The target is an inorganic diphosphatase from a Poribacteria bacterium, an enzyme of the type that hydrolyses pyrophosphate to phosphate.

Target sequence: MNLLEVPIGRHAPGVINVVIEIPRGSKKRYQYNPQRHSFEVEYRFSISMPTEYGWIPETLSVDNEPLDAMVITKHLMQPGYVCEVRPIGTLKRKDKDHKVICVALNDDKCRHIQDTSDLDAKMLKKMTNFFEPYFELNGWLTVDETYELIRESYARYMANQKGAQNAVNNN

Starting minibinder, 78 residues: MRKKKTAEEDELLKELKKKIAEVKKALAKSGGNEDLQYIVDAQEDYIEQNMKEKYAAFSEDVLRGMIERLERMLKELQ

Here is the predicted structure of the unmutated complex.
């Protein structure tokens, strides 16, 4: 199965899928290669990935890539694992490559987390410290703003699919 | 695979190393700052880790982001 074709989830934006690309603790930046059906190391981080990390399928951000997500959970995962999650906010980057913050749906330690203000200071610092050496951060989106970002990115994805079909048909 | 951007990566890496040196001098003059020192140390570790790879795999986006981060730090330390 091509992991680029995983659906966003039937209850989007409140419950969505994330395809895990880089597991928590990894210093290897894995990147999915759909032609080879493999995850390949692109480069290495100086700092271990603080959460499970991947992309939200069927989304297209303004940079023409899927939205990325960080998944907070006690469970360790592998590249290619499809995880059901609840978005709880978004870490903004000045370059617009925002990171949606999620908790794993079926992790009992995350049941009461509703937004990023419910996260302890150590977890918040781990997430921001991972990016801060490389990219300027620009605050946070609320849960409601995060849902709108996901809806917009899904709509952009669907419009792009229709645009490609119309271009073929105009010949 | 990623070799088509090697020359551009070399120029970005040279600029990055120069900016790191400038920031280190500015930090020493200002009496230091643990948060800013963390950023510099992490950037140096990134360079060191990826220089050890057989193919010196760097991300152009990460290199540009690191340079921009240092440029902002220099403005803050003035």
């Amino acid at each position: 199965m091509n992991l680029l074709e995983v659906p966003i989830g039937r209850h989007a934006p409140g419950v969505i899928n994330v395809v895990i690309e880089i597991p928590r603790g990894s210093k290897k930046r894995y990147q999915y290669n759909p032609q080879r059906h493999s995850f390949e190391v692109e480069y290495r981080f100086s700092i271990s990935m603080p959460t499970e990390y991947g992309w939200i399928p069927e989304t297209l951000s303004v940079d023409n890539e899927p939205l990325d997500a960080m998944v907070i959970t006690k469970h360790l995962m592998q590249p290619g694992y499809v995880c059901e999650v609840r978005p709880i906010g978004t870490l903004k980057r000045k370059d617009k490559d925002h990171k949606v913050i999620c908790v794993a749906l079926n992790d009992d330690k995350c049941r009461h987390i509703q937004d990023t203000s419910d996260l302890d200071a150590k977890m918040l610092k781990k997430m921001t410290n991972f990016f801060e050496p490389y990219f300027e951060l620009n605050g946070w989106l609320t849960v409601d703003e995060t849902y709108e970002l996901i809806r917009e990115s899904y709509a952009r994805y669907m419009a792009n699919q229709k645009g490609a079909q119309n271009a073929v048909n105009n010949n | 695979m990623r070799k088509k951007k090697t020359a551009e990566e070399d120029e970005l890496l040279k600029e990055l190393k120069k900016k790191i040196a400038e920031v280190k001098k500015a930090l020493a003059k200002s009496g230091g700052n643990e948060d800013l020192q963390y950023i510099v140390d992490a950037q140096e570790d990134y360079i060191e880790q990826n220089m050890k790879e057989k193919y010196a795999a760097f991300s152009e986006d990460v290199l540009r982001g690191m340079i921009e981060r240092l440029e902002r730090m220099l403005k803050e330390l003035q």

The site combines a strand and loop of the target, from Glu40 to Ile47, with a helical stretch and loop from Lys125 to Glu136. It offers ring surfaces, exposed backbone and charged side chains, which the binder approaches with helices 2 and 3 and the loop between them. All structures and binding changes are computed, reflecting a model's assessment of each interface rather than measurements. Each candidate is made from, and compared with, the best design so far, called the template.

## Candidate 1: I39E

With I39E in helix 2, computed binding goes down sharply. Binder Ile39 rests against target Pro133, whereas the variant cannot be placed reliably. A charge probably suits this nonpolar contact poorly.

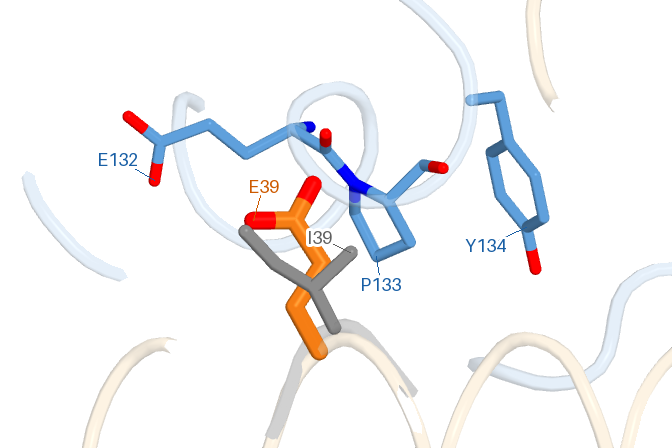
I39E overlaid on the template's pose, with the old side chain gray, the new one orange, and target Glu132, Pro133 and Tyr134 blue. The close-ups each come from a single predicted structure, whose polar contacts are dashed; a bond that most other predictions lack is treated as absent in the text.

## Candidate 2: N50S and R72I

Together, N50S and R72I are predicted to be severely damaging. In the template, binder Asn50 (helix 2) hydrogen-bonds to the backbone of target Arg44, and binder Arg72 (helix 3) forms a salt bridge with target Glu136, despite lying near the target's positive Lys94. The variant's pose is uncertain, and either swap could be responsible.

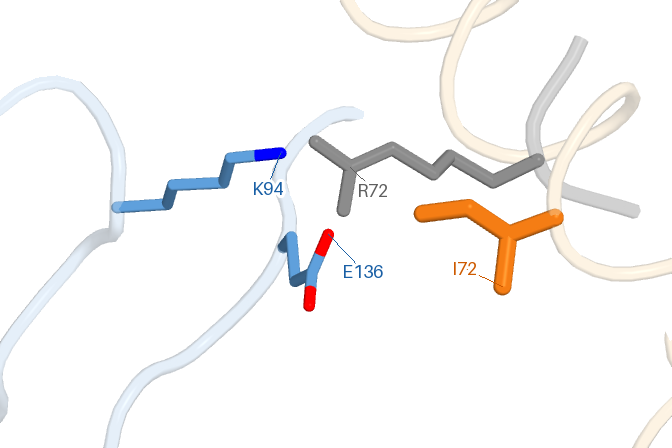
R72I beside target Lys94 and Glu136.

## Candidate 3: R2L

The N-terminal swap R2L is predicted to be neutral. Binder Arg2 only grazes target Glu42, and leucine finds no lasting partner. Although binder Arg69 gains contact with target Phe135 and Glu136, the starting design remains the template.

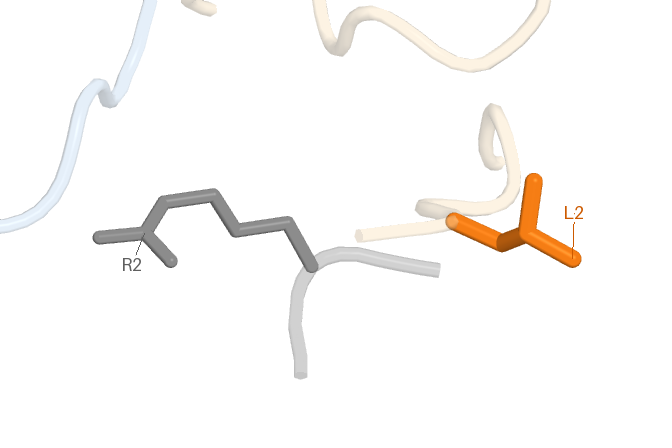
R2L, with the old binder overlaid on the new pose and no target residue close enough to draw.

## Candidate 4: Y38M and Y46E

The candidate carrying Y38M and Y46E is expected to be a much weaker binder. In binder helix 2, Tyr38 lies against target Ile47, Asn129 and Pro133 and hydrogen-bonds to the Asn129 backbone, while binder Tyr46 meets target Tyr43 and Tyr134. No dependable pose emerges, perhaps because aromatic packing is lost, but the swaps' effects cannot be separated.

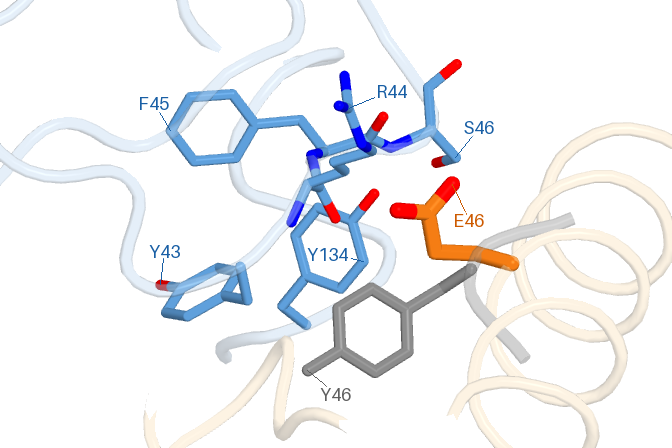
Y46E overlaid on the template's pose, near target Tyr43 to Ser46 and Tyr134.

## Candidate 5: A57Y

A57Y, in the connecting loop, leaves computed binding essentially unchanged and is not kept. Alanine scarcely reaches target Glu42 and Tyr43, whereas tyrosine contacts both and hydrogen-bonds to Glu42. The contacts do not explain the lack of benefit.

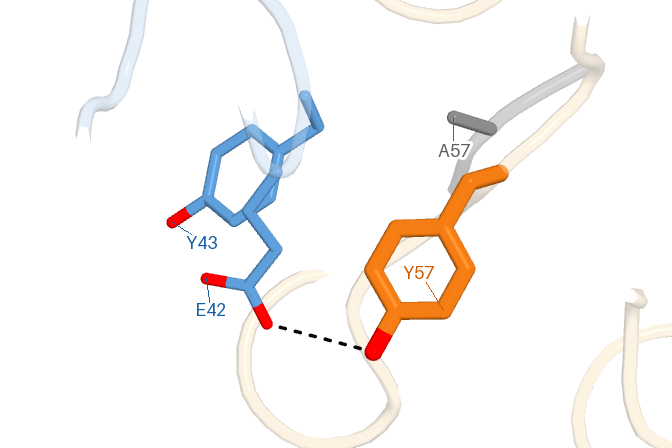
A57Y beside target Glu42 and Tyr43.

## Candidate 6: Y46F and R69K

The predicted effect of Y46F with R69K is positive. Binder Phe46 retains contact with target Tyr134 but not Tyr43. In helix 3, Lys69 preserves arginine's hydrogen bond to the target Glu132 backbone, adding one to the Phe135 backbone, packing against Pro133 and a salt bridge with Glu136. Its compact charged tip may suit this group of oxygens, though neither swap is tested alone.

Elsewhere, binder Phe58 gains contact with target Tyr134 and Phe135. Binder Tyr38 and Ser59 leave target Ile47 and Tyr43, respectively, and binder Glu53 loses its salt bridge to target Arg44. Both swaps enter the template.

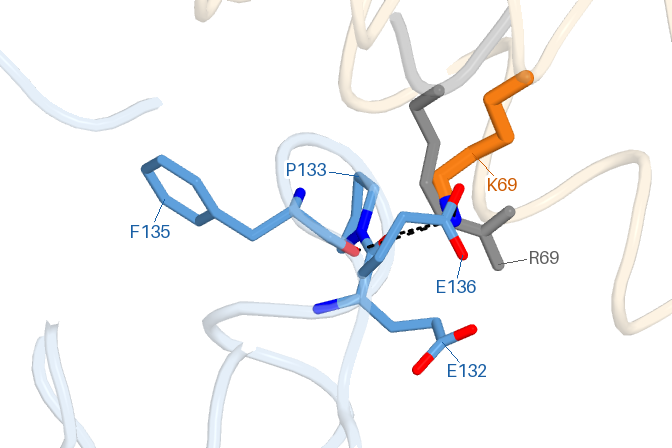
R69K among target Glu132, Pro133, Phe135 and Glu136.

## Candidate 7: M66R and R72M

M66R and R72M, both in helix 3, are predicted to be strongly deleterious in combination. The first puts a charge where methionine rests on target Tyr134, and the second removes the charge paired with target Glu136. Either could explain why the variant has no reliable pose.

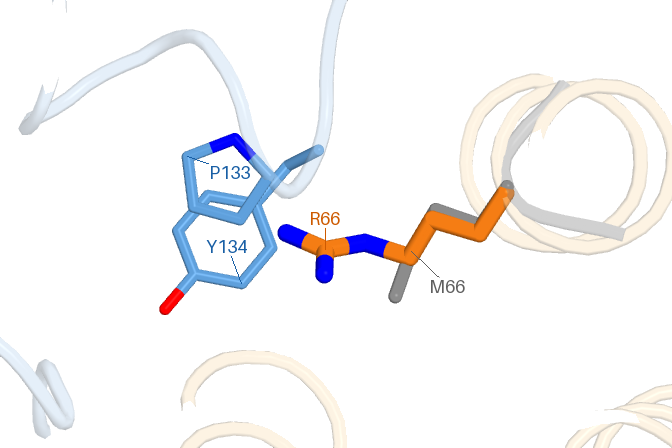
M66R overlaid on the template's pose, beside target Pro133 and Tyr134.

## Candidate 8: D45E

D45E in helix 2 is predicted to be tolerated, without gain. The longer side chain keeps its charge and turns a glancing contact with target Ser46 into fuller packing, but the swap is not retained.

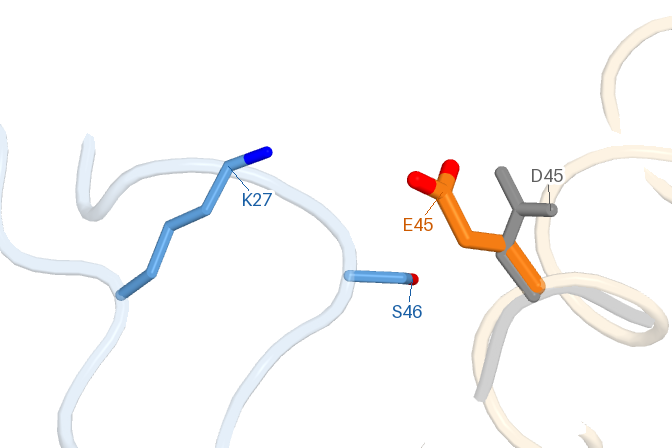
D45E near target Lys27 and Ser46.

## Candidate 9: F46Q

Computed binding goes up with F46Q. Like phenylalanine, binder Gln46 touches target Tyr134, but it also meets Phe45 and Ser46 and hydrogen-bonds to the backbone of Arg44 and Ser46. A neutral amide, able to donate and accept hydrogen bonds, plausibly suits this exposed backbone better than a ring.

Nearby, binder Gln49 and Glu53 settle against target Arg44, restoring the Glu53 salt bridge. Binder Arg2 and Phe58 lose contact with target Glu42 and Phe135, respectively. This candidate becomes the template.

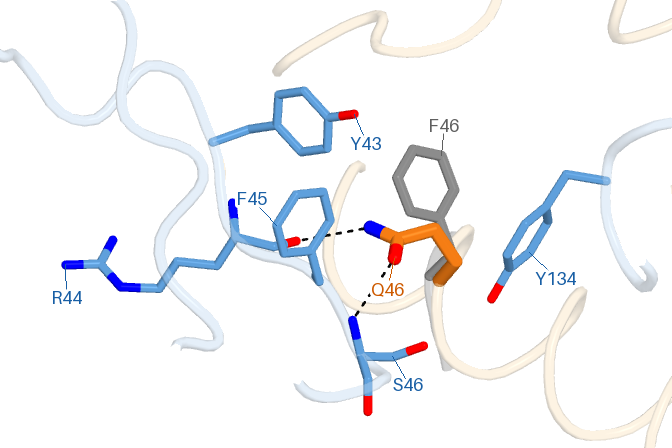
F46Q beside target Tyr43 to Ser46 and Tyr134.

## Candidate 10: Y55T and A56V

The pair of loop swaps Y55T and A56V is predicted to be advantageous, and both are carried forward. Binder Thr55 stays against target Tyr43 but gives up tyrosine's packing and hydrogen bond with Glu42. Binder Val56 brushes target Tyr43, where alanine has no steady contact. These contacts do not explain the gain, and neither swap can be credited alone.

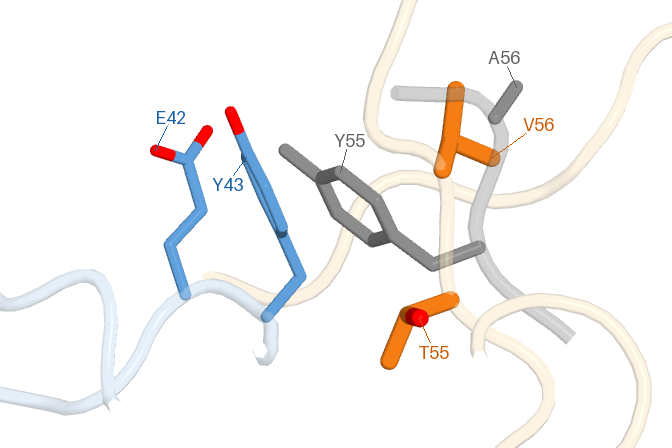
Y55T and A56V near target Glu42 and Tyr43.

## Candidate 11: I39L and E53L

Combining I39L and E53L in helix 2 has a strongly negative predicted effect. Binder Leu39 still meets target Pro133 and adds Glu132, but binder Leu53 loses the salt bridge and hardly reaches target Arg44. Among other changes, binder Gln43, Gln49 and Thr55 lose packing. The missing charge pair is a plausible cause, although I39L may contribute.

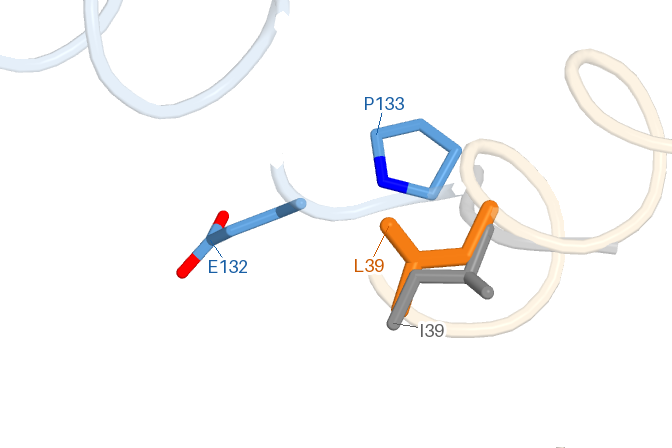
I39L beside target Glu132 and Pro133.

## Candidate 12: M66L

With M66L, the design is expected to be a far weaker binder. The pose shifts, and binder residue 66 meets target Tyr81 instead of Tyr134. Helix 2 also loses packing against target Arg44 and Tyr134. Branched leucine may not fit where flexible methionine does, despite their similar hydrophobicity.

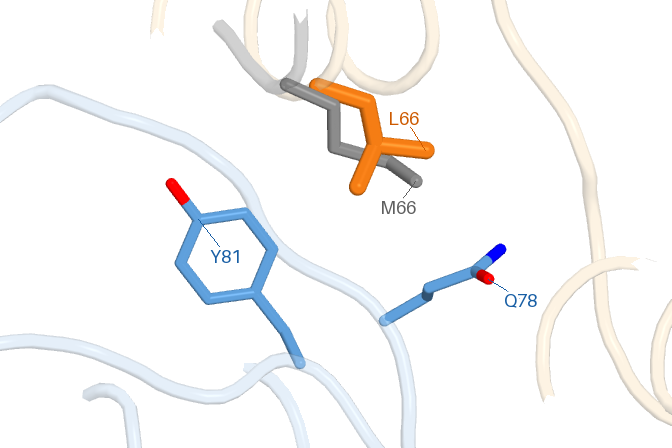
M66L near target Gln78 and Tyr81, with the old binder overlaid on the new pose.

## Candidate 13: A57V

A57V is predicted to be neutral and is not adopted. Alanine in this template already rests against target Tyr43, and the bulkier valine simply keeps that contact.

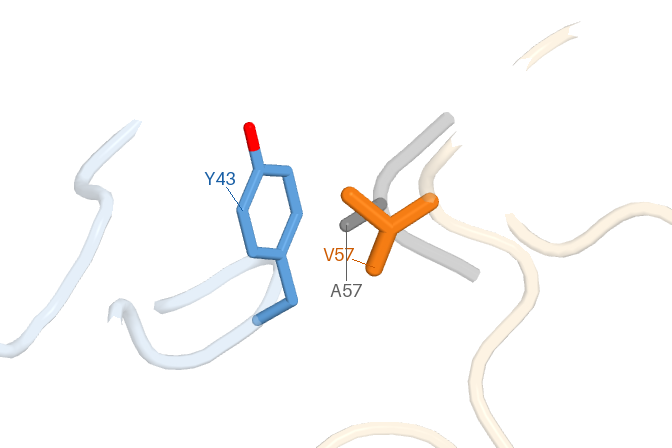
A57V beside target Tyr43.

## Candidate 14: M1Y

Computed binding holds steady with M1Y, so the template stands. Methionine skims target Glu40 and Val41, and tyrosine skims Val41 and Glu42, suggesting that the binder's N-terminus contributes little.

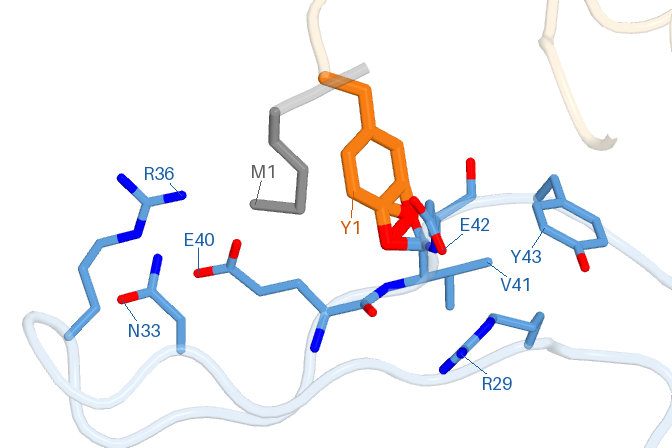
M1Y near target Arg29, Asn33, Arg36 and Glu40 to Tyr43.

## Candidate 15: Q49M

For Q49M in helix 2, the predicted effect is negligible. Methionine preserves glutamine's contact with target Arg44 and extends to Phe45 and Ser46. The broader contact brings no evident advantage, and Gln49 stays.

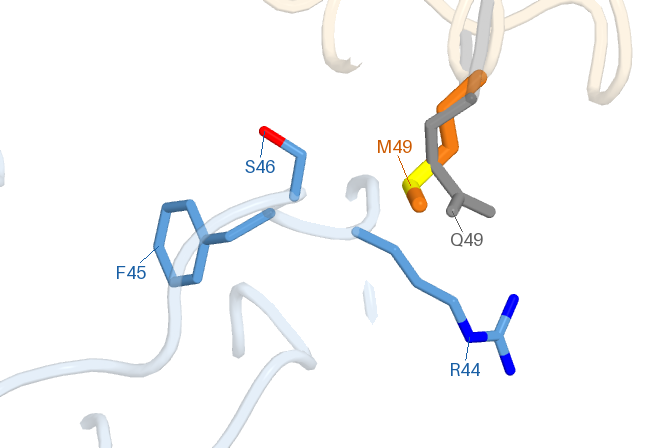
Q49M beside target Arg44, Phe45 and Ser46.

## Candidate 16: E53S

E53S is predicted to be highly damaging. Short, uncharged serine loses glutamate's packing and salt bridge with target Arg44, while binder Gln49 and Thr55 lose their contacts with target Arg44 and Tyr43. Alongside candidate 11, this suggests that the charge pair helps seat this end of the interface.

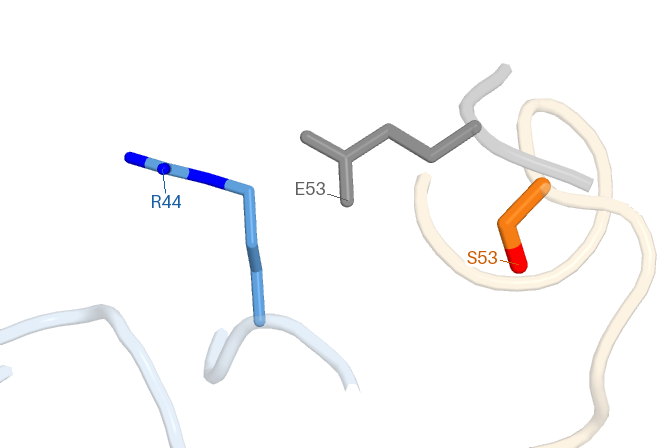
E53S beside target Arg44.

## The resulting design

The best design is candidate 10, which carries Y46Q (by way of phenylalanine), Y55T, A56V and R69K. It is expected to be a much stronger binder than the start, and its interface is predicted with confidence.

Final sequence: MRKKKTAEEDELLKELKKKIAEVKKALAKSGGNEDLQYIVDAQEDQIEQNMKEKTVAFSEDVLRGMIEKLERMLKELQ

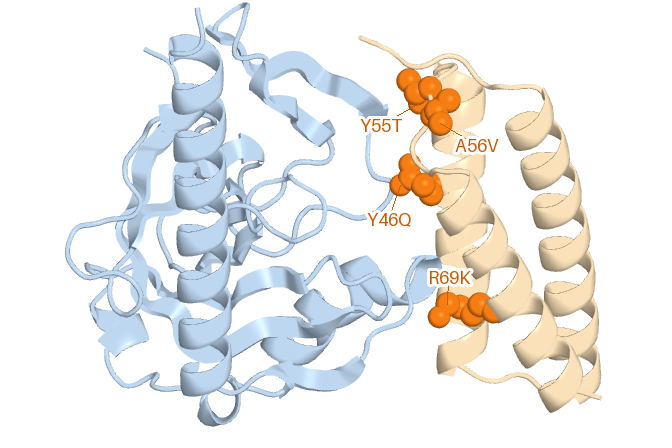
The final complex, with the target pale blue, the binder pale orange and side chains that differ from the start as orange spheres.

## What the predictions favor

The predictions favor uncharged packing over target Pro133, Tyr134 and Phe135, supplied by binder Tyr38, Ile39, Ala42, Phe58, Val62 and a flexible Met66. Around this patch they favor hydrogen bonds to the target backbone, from binder Tyr38, Gln43, Lys69 and particularly the amide of Gln46. Complementary charges flank it: binder Glu53 faces target Arg44, and binder Lys69 and Arg72 face target Glu136.

Single swaps argue against glutamate at binder position 39, leucine at 66 and serine at 53, while the case for keeping Tyr38 and Arg72 rests on paired swaps only. The changes tried at binder positions 1, 2, 45, 49 and 57 leave predicted binding much the same, even where they add contacts.